Nanobody design against the Arm DNA-binding domain-containing protein from Aeromonadaceae

The target is an Arm DNA-binding domain-containing protein from Aeromonadaceae.

Target sequence: MGSIRSREGKLFFDFHYQMIRCREQTLLKDTKLNRCKLEKIMGEIDGAIRLGRFIYRDYFPNSKRCAQFDQCDVATQQLIASQPESPSLISNMCHRRCKNDPLTPE

Starting nanobody, numbered sequentially from its first residue: QVQLQESGGGLVAAGGSLRLSCAASGNTSILSDMGWYRQAPGKERELVASIDDDGSTNYADSVKGRFTISRDNAKNTVYLAMASLKPEDTAVYYCAAATIFLDEDEPPGELPYNYWGQGTQVTVSS

Every structure and every binding outcome on this page was computed, and none was measured.

Design 1. The first design carried S29→Y/L102→F/Y115→K and was predicted to bind worse than the starting nanobody, which remained the incumbent. S29 sits in CDR1, and L102 and Y115 in CDR3. Neither the starting nanobody nor this design was given a trustworthy placement on the target, so there were no contacts to compare at any of the three positions. The result therefore has no structural explanation, and no single mutation can be blamed.

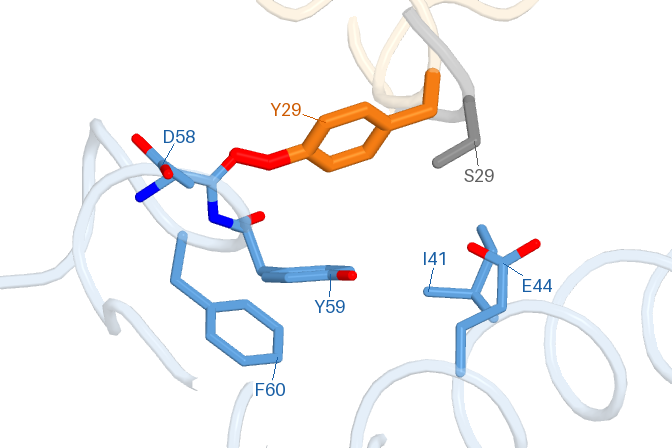
Close-up of S29→Y in the binder, with the old side chain in gray, the new one in orange and the target's I41, E44, D58, Y59 and F60 in blue. In every panel, a dashed line is a polar contact in that particular model; a bond that most other predictions lack is treated as absent in the text.

Design 2. N27→V/D105→T/Y115→F was predicted to bind far better than the starting nanobody, and it became the incumbent. The model now settled on a definite pose. In CDR1, V27 packed against the target's D58 and Y59. In CDR3, F115 packed against the target's P61, while T105 made no lasting contact. The likely reason is that nonpolar side chains at 27 and 115 suit the ring of Y59 and the nonpolar P61. The three mutations came together, so their shares cannot be separated here.

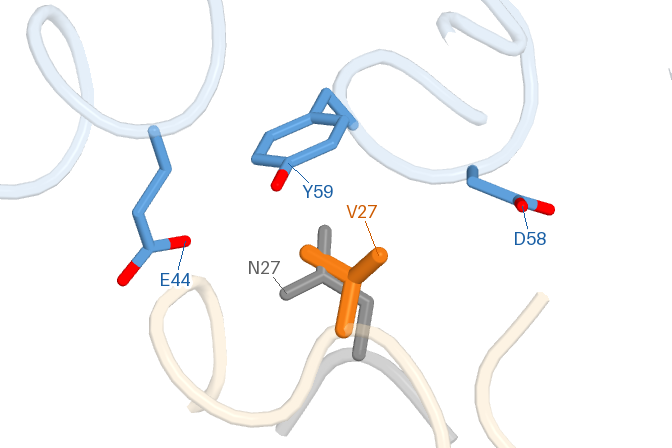
Close-up of N27→V in the binder, with the target's E44, D58 and Y59.

Design 3. D52→S, in CDR2, was predicted to strengthen binding, and the design replaced the incumbent. Neither the old aspartate nor the new serine held a steady contact with the target. The one recorded gain was elsewhere, where the binder's I100 in CDR3 now packed against the target's T26. The mutation swapped a charged side chain for a small neutral one, but the contacts do not show why that helped.

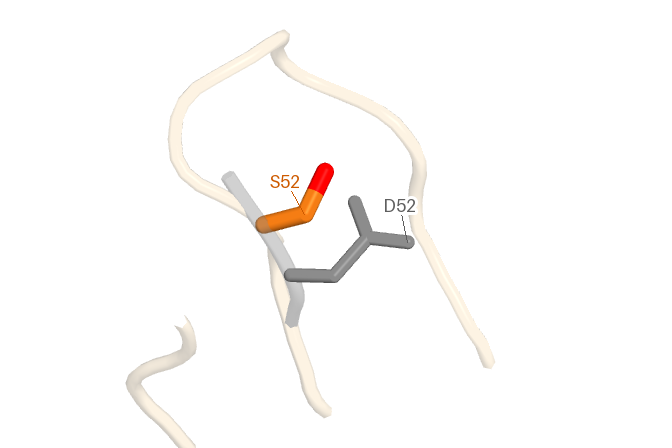
Close-up of D52→S in the binder, where no target residue is close enough to be drawn.

Design 4. V27→N/I100→P/L102→E was predicted to destabilize the complex by a large margin, so the incumbent stayed. In the incumbent, V27 packed on the target's D58 and Y59, and L102 packed on its L27. I100 packed on the target's T26 and L28 and shared a backbone-to-backbone hydrogen bond with L27. With all three changed, the model no longer found a reliable pose. A plausible reason is that polar N27 and charged E102 replaced nonpolar side chains that had been packed against the target. This design alone cannot say which mutation did the most harm.

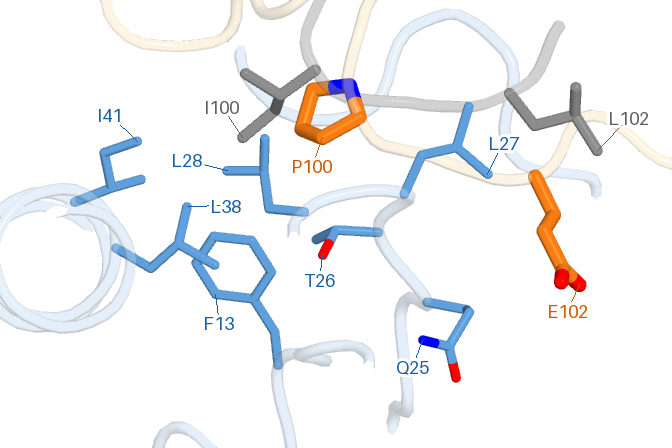
Close-up of I100→P and L102→E in the binder, with the target's F13, Q25, T26, L27, L28, L38 and I41.

Design 5. L102→T was predicted to bind about as well as the incumbent, and it was not carried forward. The leucine had packed on the target's L27, whereas the shorter threonine only grazed it. The neighboring D103 of the binder also lost its packing on the target's N62. Since these losses cost almost nothing in the prediction, the side-chain contact at 102 probably contributed little.

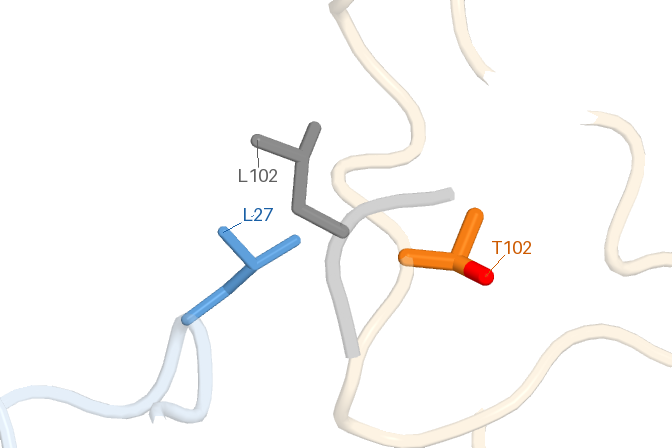
Close-up of L102→T with the old binder laid onto the new pose, showing the target's L27.

Design 6. T99→Y, in CDR3, was predicted to weaken binding, and the incumbent was kept. T99 had touched the target's P61 and N62 only lightly. Y99 did more locally: its side chain formed a hydrogen bond to the backbone of the target's Y59 and packed on P61, and the binder's F101 gained packing on L38. Against that, three binder contacts disappeared: S29 with the target's I41, I30 with P61, and I100 with T26. The bulk of tyrosine may have disturbed these neighbors, at a cost greater than its own gains.

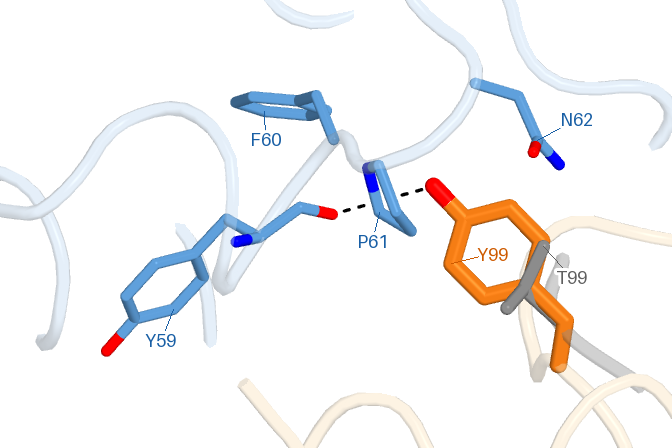
Close-up of T99→Y in the binder, with the target's Y59, F60, P61 and N62.

Design 7. V27→N, tested alone, was predicted to bind worse than the incumbent, which stayed in place. Valine had packed on the target's D58 and Y59. Asparagine kept the packing on Y59, and its side chain formed a hydrogen bond to the backbone of D58. The binder's S29 meanwhile lost its hydrogen bond to the target's E44. The result fits a preference for a nonpolar side chain beside the ring of Y59, one that the new hydrogen bond did not make up for.

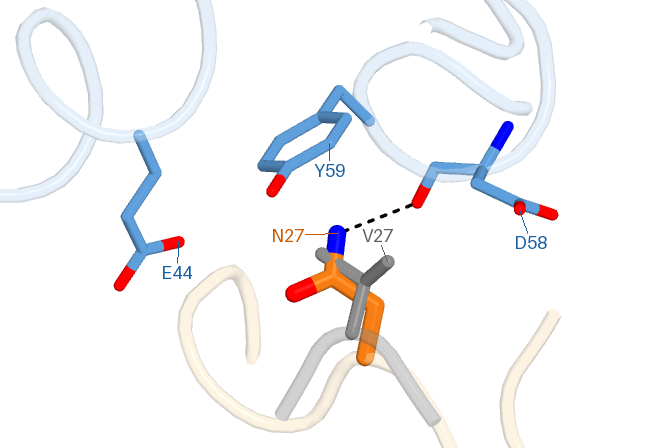
Close-up of V27→N in the binder, with the target's E44, D58 and Y59.

Design 8. T99→V was predicted to weaken binding severely, and the incumbent remained. Valine is close to threonine in size but lacks its hydroxyl group. Both made the same light contact with the target's P61 and N62, yet the binder as a whole shifted in its pose. The local contacts do not account for so large a drop.

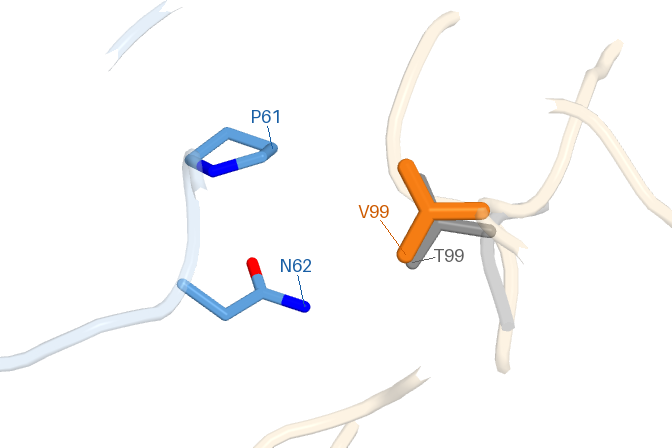
Close-up of T99→V in the binder, with the target's P61 and N62.

Design 9. I100→N was predicted to bind far worse, leaving the incumbent unchanged. The isoleucine had packed on the target's T26 and L28 while its backbone bonded to that of L27. With asparagine there, no dependable pose emerged. The probable reason is polarity, since an amide side chain is poorly suited to a spot lined by nonpolar residues such as L28.

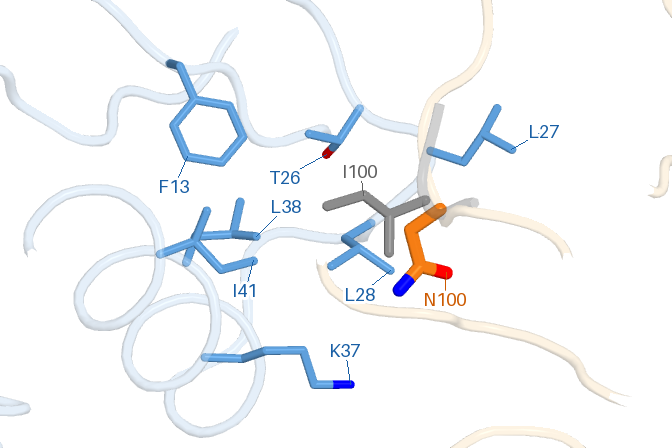
Close-up of I100→N with the variant laid onto the earlier design's pose, showing the target's F13, T26, L27, L28, K37, L38 and I41.

Design 10. I100→Y was predicted to destabilize the complex strongly, and the incumbent held. Tyrosine kept the backbone hydrogen bond with the target's L27 and packed on L28 and I41, but the packing on T26 was gone. Nearby, the binder's L102 gained packing and a backbone-to-backbone hydrogen bond with the target's Q25, while S29 lost its packing on I41. Tyrosine is larger than isoleucine and carries a hydroxyl group, and either difference may make it a poor fit here.

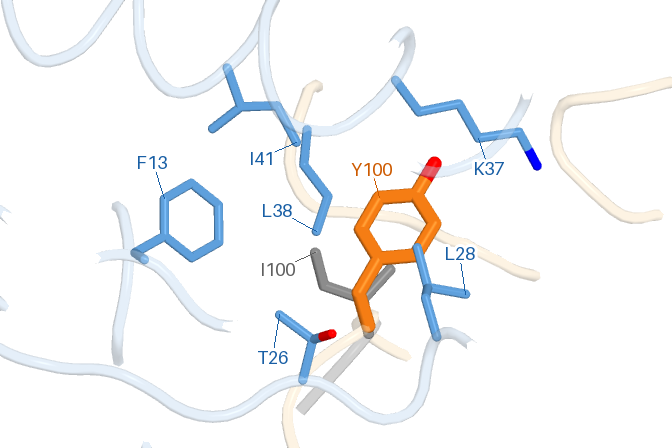
Close-up of I100→Y in the binder, with the target's F13, T26, L28, K37, L38 and I41.

Design 11. V27→A/S29→T/E104→A was predicted to bind far worse than the incumbent, which was retained. Before the change, V27 packed on the target's D58 and Y59, S29 packed on I41 and formed a hydrogen bond to E44, and E104 in CDR3 packed on K64. Afterward the model gave no reliable pose. The two alanines offer less surface, and A104 also lacks the negative charge that faced K64, which may be part of the cause. The three effects cannot be told apart.

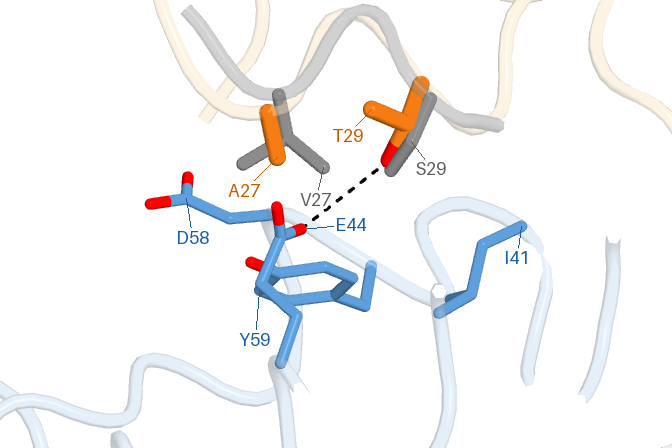
Close-up of V27→A and S29→T in the binder, with the target's I41, E44, D58 and Y59.

Design 12. N114→Y, late in CDR3, was predicted to strengthen binding, and it became the incumbent. The asparagine had made a hydrogen bond to the target's N62. The tyrosine side chain instead bonded to the backbone of P61 and packed on both P61 and N62. Elsewhere in the binder, T99 gained a hydrogen bond to N62 and F101 gained packing on it, while D103 lost its own. E104 also came near the target's E24, a pairing of like charges. An aromatic ring that can pack on P61 and still form a hydrogen bond probably suits this loop better than a small amide.

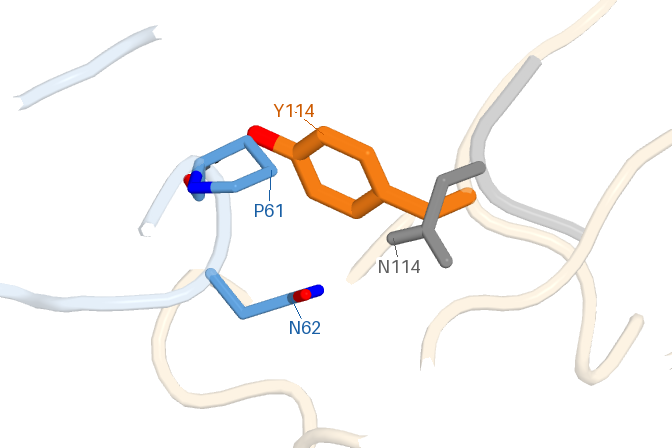
Close-up of N114→Y in the binder, with the target's P61 and N62.

Design 13. I100→V was predicted to bind worse, so the incumbent stayed. Valine kept the backbone hydrogen bond with the target's L27 and the packing on L28, and it added packing on K37. The binder's T99 and F101 both lost their contacts with N62, although E104 also moved out of its unfavorable closeness to E24. Valine is only slightly smaller than isoleucine, so the missing bulk may matter, but the contacts at 100 itself do not show a clear loss.

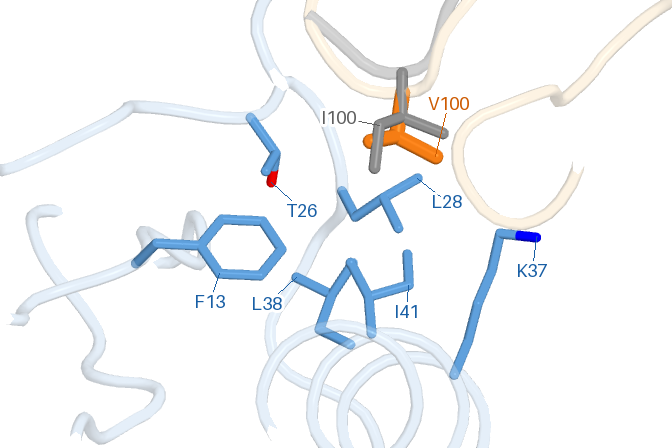
Close-up of I100→V in the binder, with the target's F13, T26, L28, K37, L38 and I41.

Design 14. E104→W was predicted to weaken binding, and it was not adopted. The glutamate had packed on the target's K64 and shared a backbone-to-backbone hydrogen bond with N62, despite lying near E24. The tryptophan held no steady contact with the target. Three other binder residues, T99, F101 and T105, also lost their contacts with N62. A likely factor is charge, because tryptophan has no negative group to set against the positive K64.

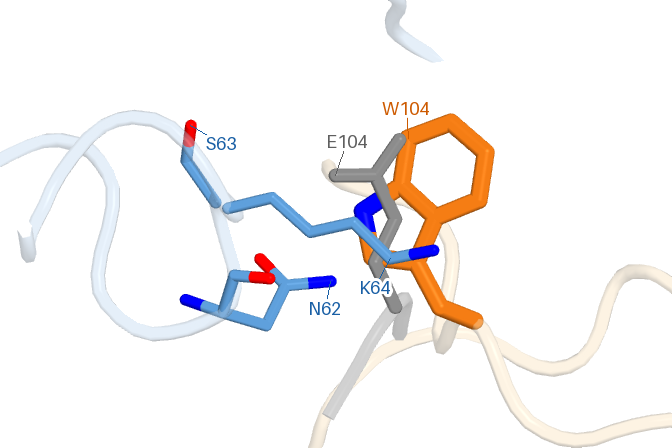
Close-up of E104→W in the binder, with the target's N62, S63 and K64.

Design 15. L31→Q/D53→E/E104→Y was predicted to destabilize the complex by a wide margin, leaving the incumbent in place. L31 in CDR1 had only brushed the target's K37, D53 in CDR2 had formed a salt bridge with the same lysine, and E104 had packed on K64 and bonded to N62 through its backbone. None of this survived in a reliable pose. Losing the negative charge opposite K64 may have contributed, while D53→E kept its charge and changed only the length. The combination hides the individual effects.

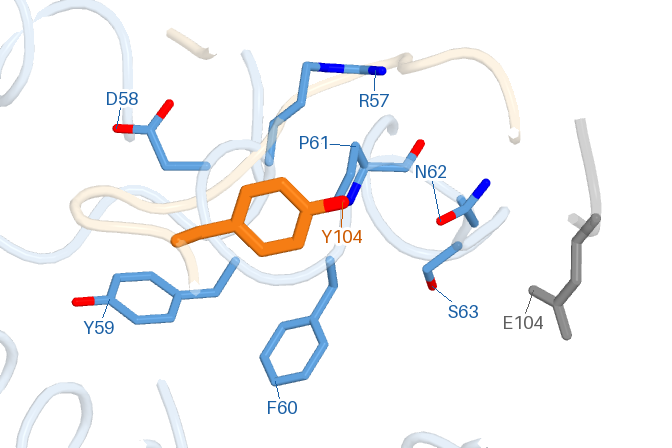
Close-up of E104→Y with the variant laid onto the earlier design's pose, showing the target's R57, D58, Y59, F60, P61, N62 and S63.

Design 16. L31→F was predicted to bind better, and it took over as the incumbent. The leucine had barely met the target's K37, whereas at F31 the binder's backbone formed a hydrogen bond to K37. The backbone at S29 did the same, I30 gained packing on the target's I41, and I100 gained packing on F13. In exchange, T99 and F101 lost their contacts with N62, and E104 moved away from E24. The phenylalanine ring itself had no recorded contact, so its benefit appears to be indirect, perhaps through the way it settles CDR1.

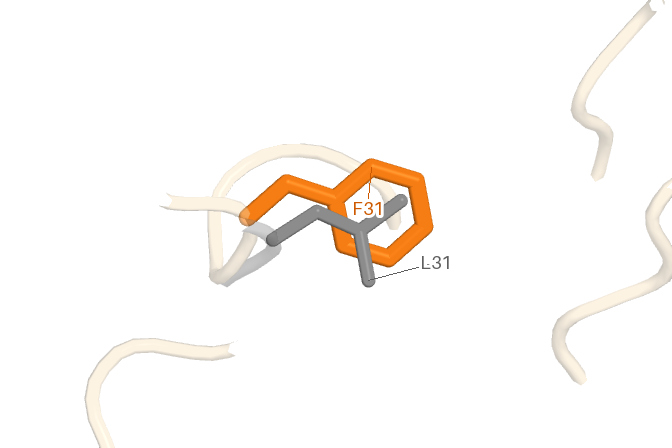
Close-up of L31→F in the binder, where no target residue is close enough to be drawn.

Design 17. V27→P/S29→E/I100→F was predicted to bind far worse, and the incumbent was kept. P27 still packed on the target's D58 and Y59. F100 kept all the contacts of I100 and added packing on K37, L38 and I41. E29 packed on I41 and Y59, but it lost the hydrogen bonds that S29 had made to K37 and E44, and I30 no longer packed on I41. The clearest fault is that E29 set a negative charge close to the target's negative E44, though the other two mutations may also have done harm.

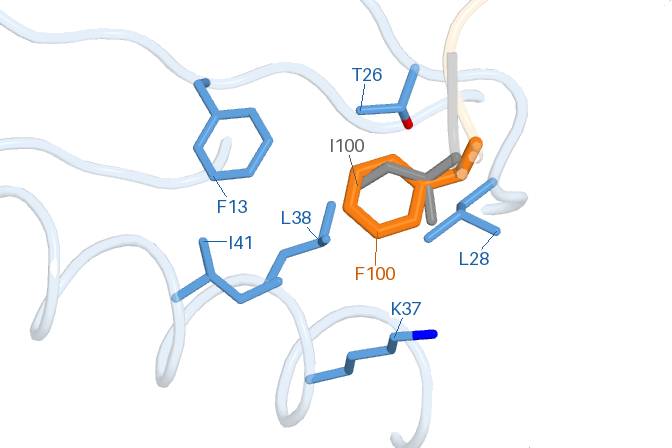
Close-up of I100→F in the binder, with the target's F13, T26, L28, K37, L38 and I41.

Design 18. F31→Y was predicted to weaken binding, so the incumbent went unchanged. The backbone hydrogen bond to the target's K37 was the same with either residue. Tyrosine differs from phenylalanine only by a hydroxyl group, so the added polarity may be unwelcome, but the contacts do not explain the loss.

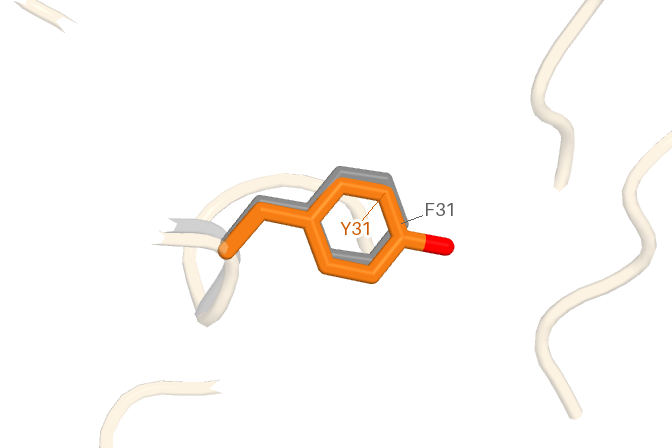
Close-up of F31→Y in the binder, where no target residue is close enough to be drawn.

Design 19. F101→V, in CDR3, was predicted to destabilize the complex greatly, and it did not replace the incumbent. The phenylalanine had packed on four target residues: F13, T26, F60 and P61. With valine, no trustworthy pose remained. The simplest reading is size, as valine is too small to cover the surface that the aromatic ring had filled.

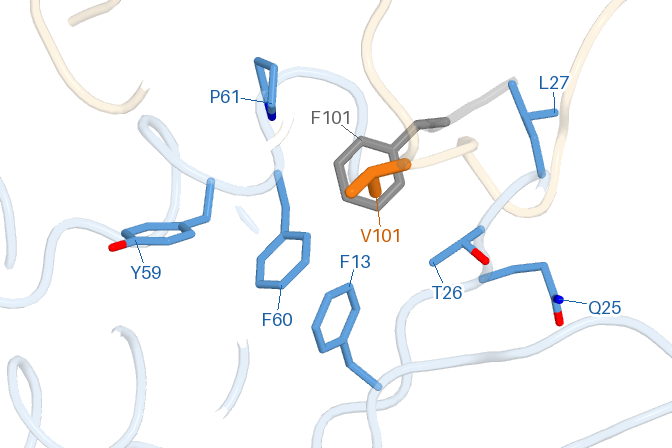
Close-up of F101→V in the binder, with the target's F13, Q25, T26, L27, Y59, F60 and P61.

The best design overall was design 16, which was predicted to bind far better than the starting nanobody. It combines N27→V, L31→F, D52→S, D105→T, N114→Y and Y115→F.

Final sequence: QVQLQESGGGLVAAGGSLRLSCAASGVTSIFSDMGWYRQAPGKERELVASISDDGSTNYADSVKGRFTISRDNAKNTVYLAMASLKPEDTAVYYCAAATIFLDETEPPGELPYYFWGQGTQVTVSS

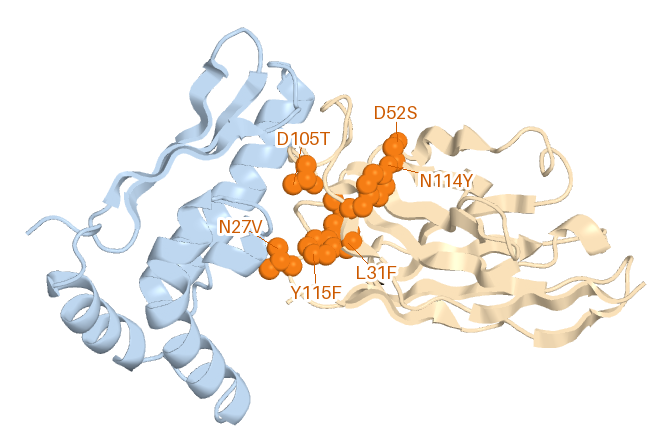
The whole final complex, with the target in pale blue, the binder in pale orange and the side chains that differ from the start shown as orange spheres.

What this target wants from a binder. The predictions favor a CDR3 with a nonpolar core. Position 100 carries much of the interface, and isoleucine did best there: asparagine, tyrosine and valine were each predicted to be worse when tested alone. Good contacts were not enough at this position, since tyrosine and valine both kept the backbone hydrogen bond to the target's L27. Position 101 favors phenylalanine, whose ring spans the target's F13, T26, F60 and P61, over the smaller valine. Position 102 is more tolerant, as threonine did about as well as leucine.

Around the target's P61 and N62, the predictions favor tyrosine at 114. Phenylalanine at 115 packs on P61 in the final design, but it was never tested alone. Threonine at 99 is best left as it is, even though its contacts do not show why. At 104, the predictions favor glutamate, which forms a salt bridge with the target's K64 in the final design. Tryptophan there was worse, and alanine and tyrosine appeared only in combinations that failed.

In CDR1, valine at 27 suits the target's D58 and Y59 better than asparagine. Phenylalanine at 31 was preferred to both leucine and tyrosine. Serine at 29 bonds to the target's K37 and E44, and a negative charge so near E44 looks risky, though it was tried only alongside other mutations. In CDR2, serine at 52 was preferred to aspartate, while D53 forms a salt bridge with the target's K37 and seems worth keeping, with the same caution. Overall, the predictions favor nonpolar side chains at 27, 100 and 101, negative charge facing K37 and K64, and no polar or undersized replacements in the core.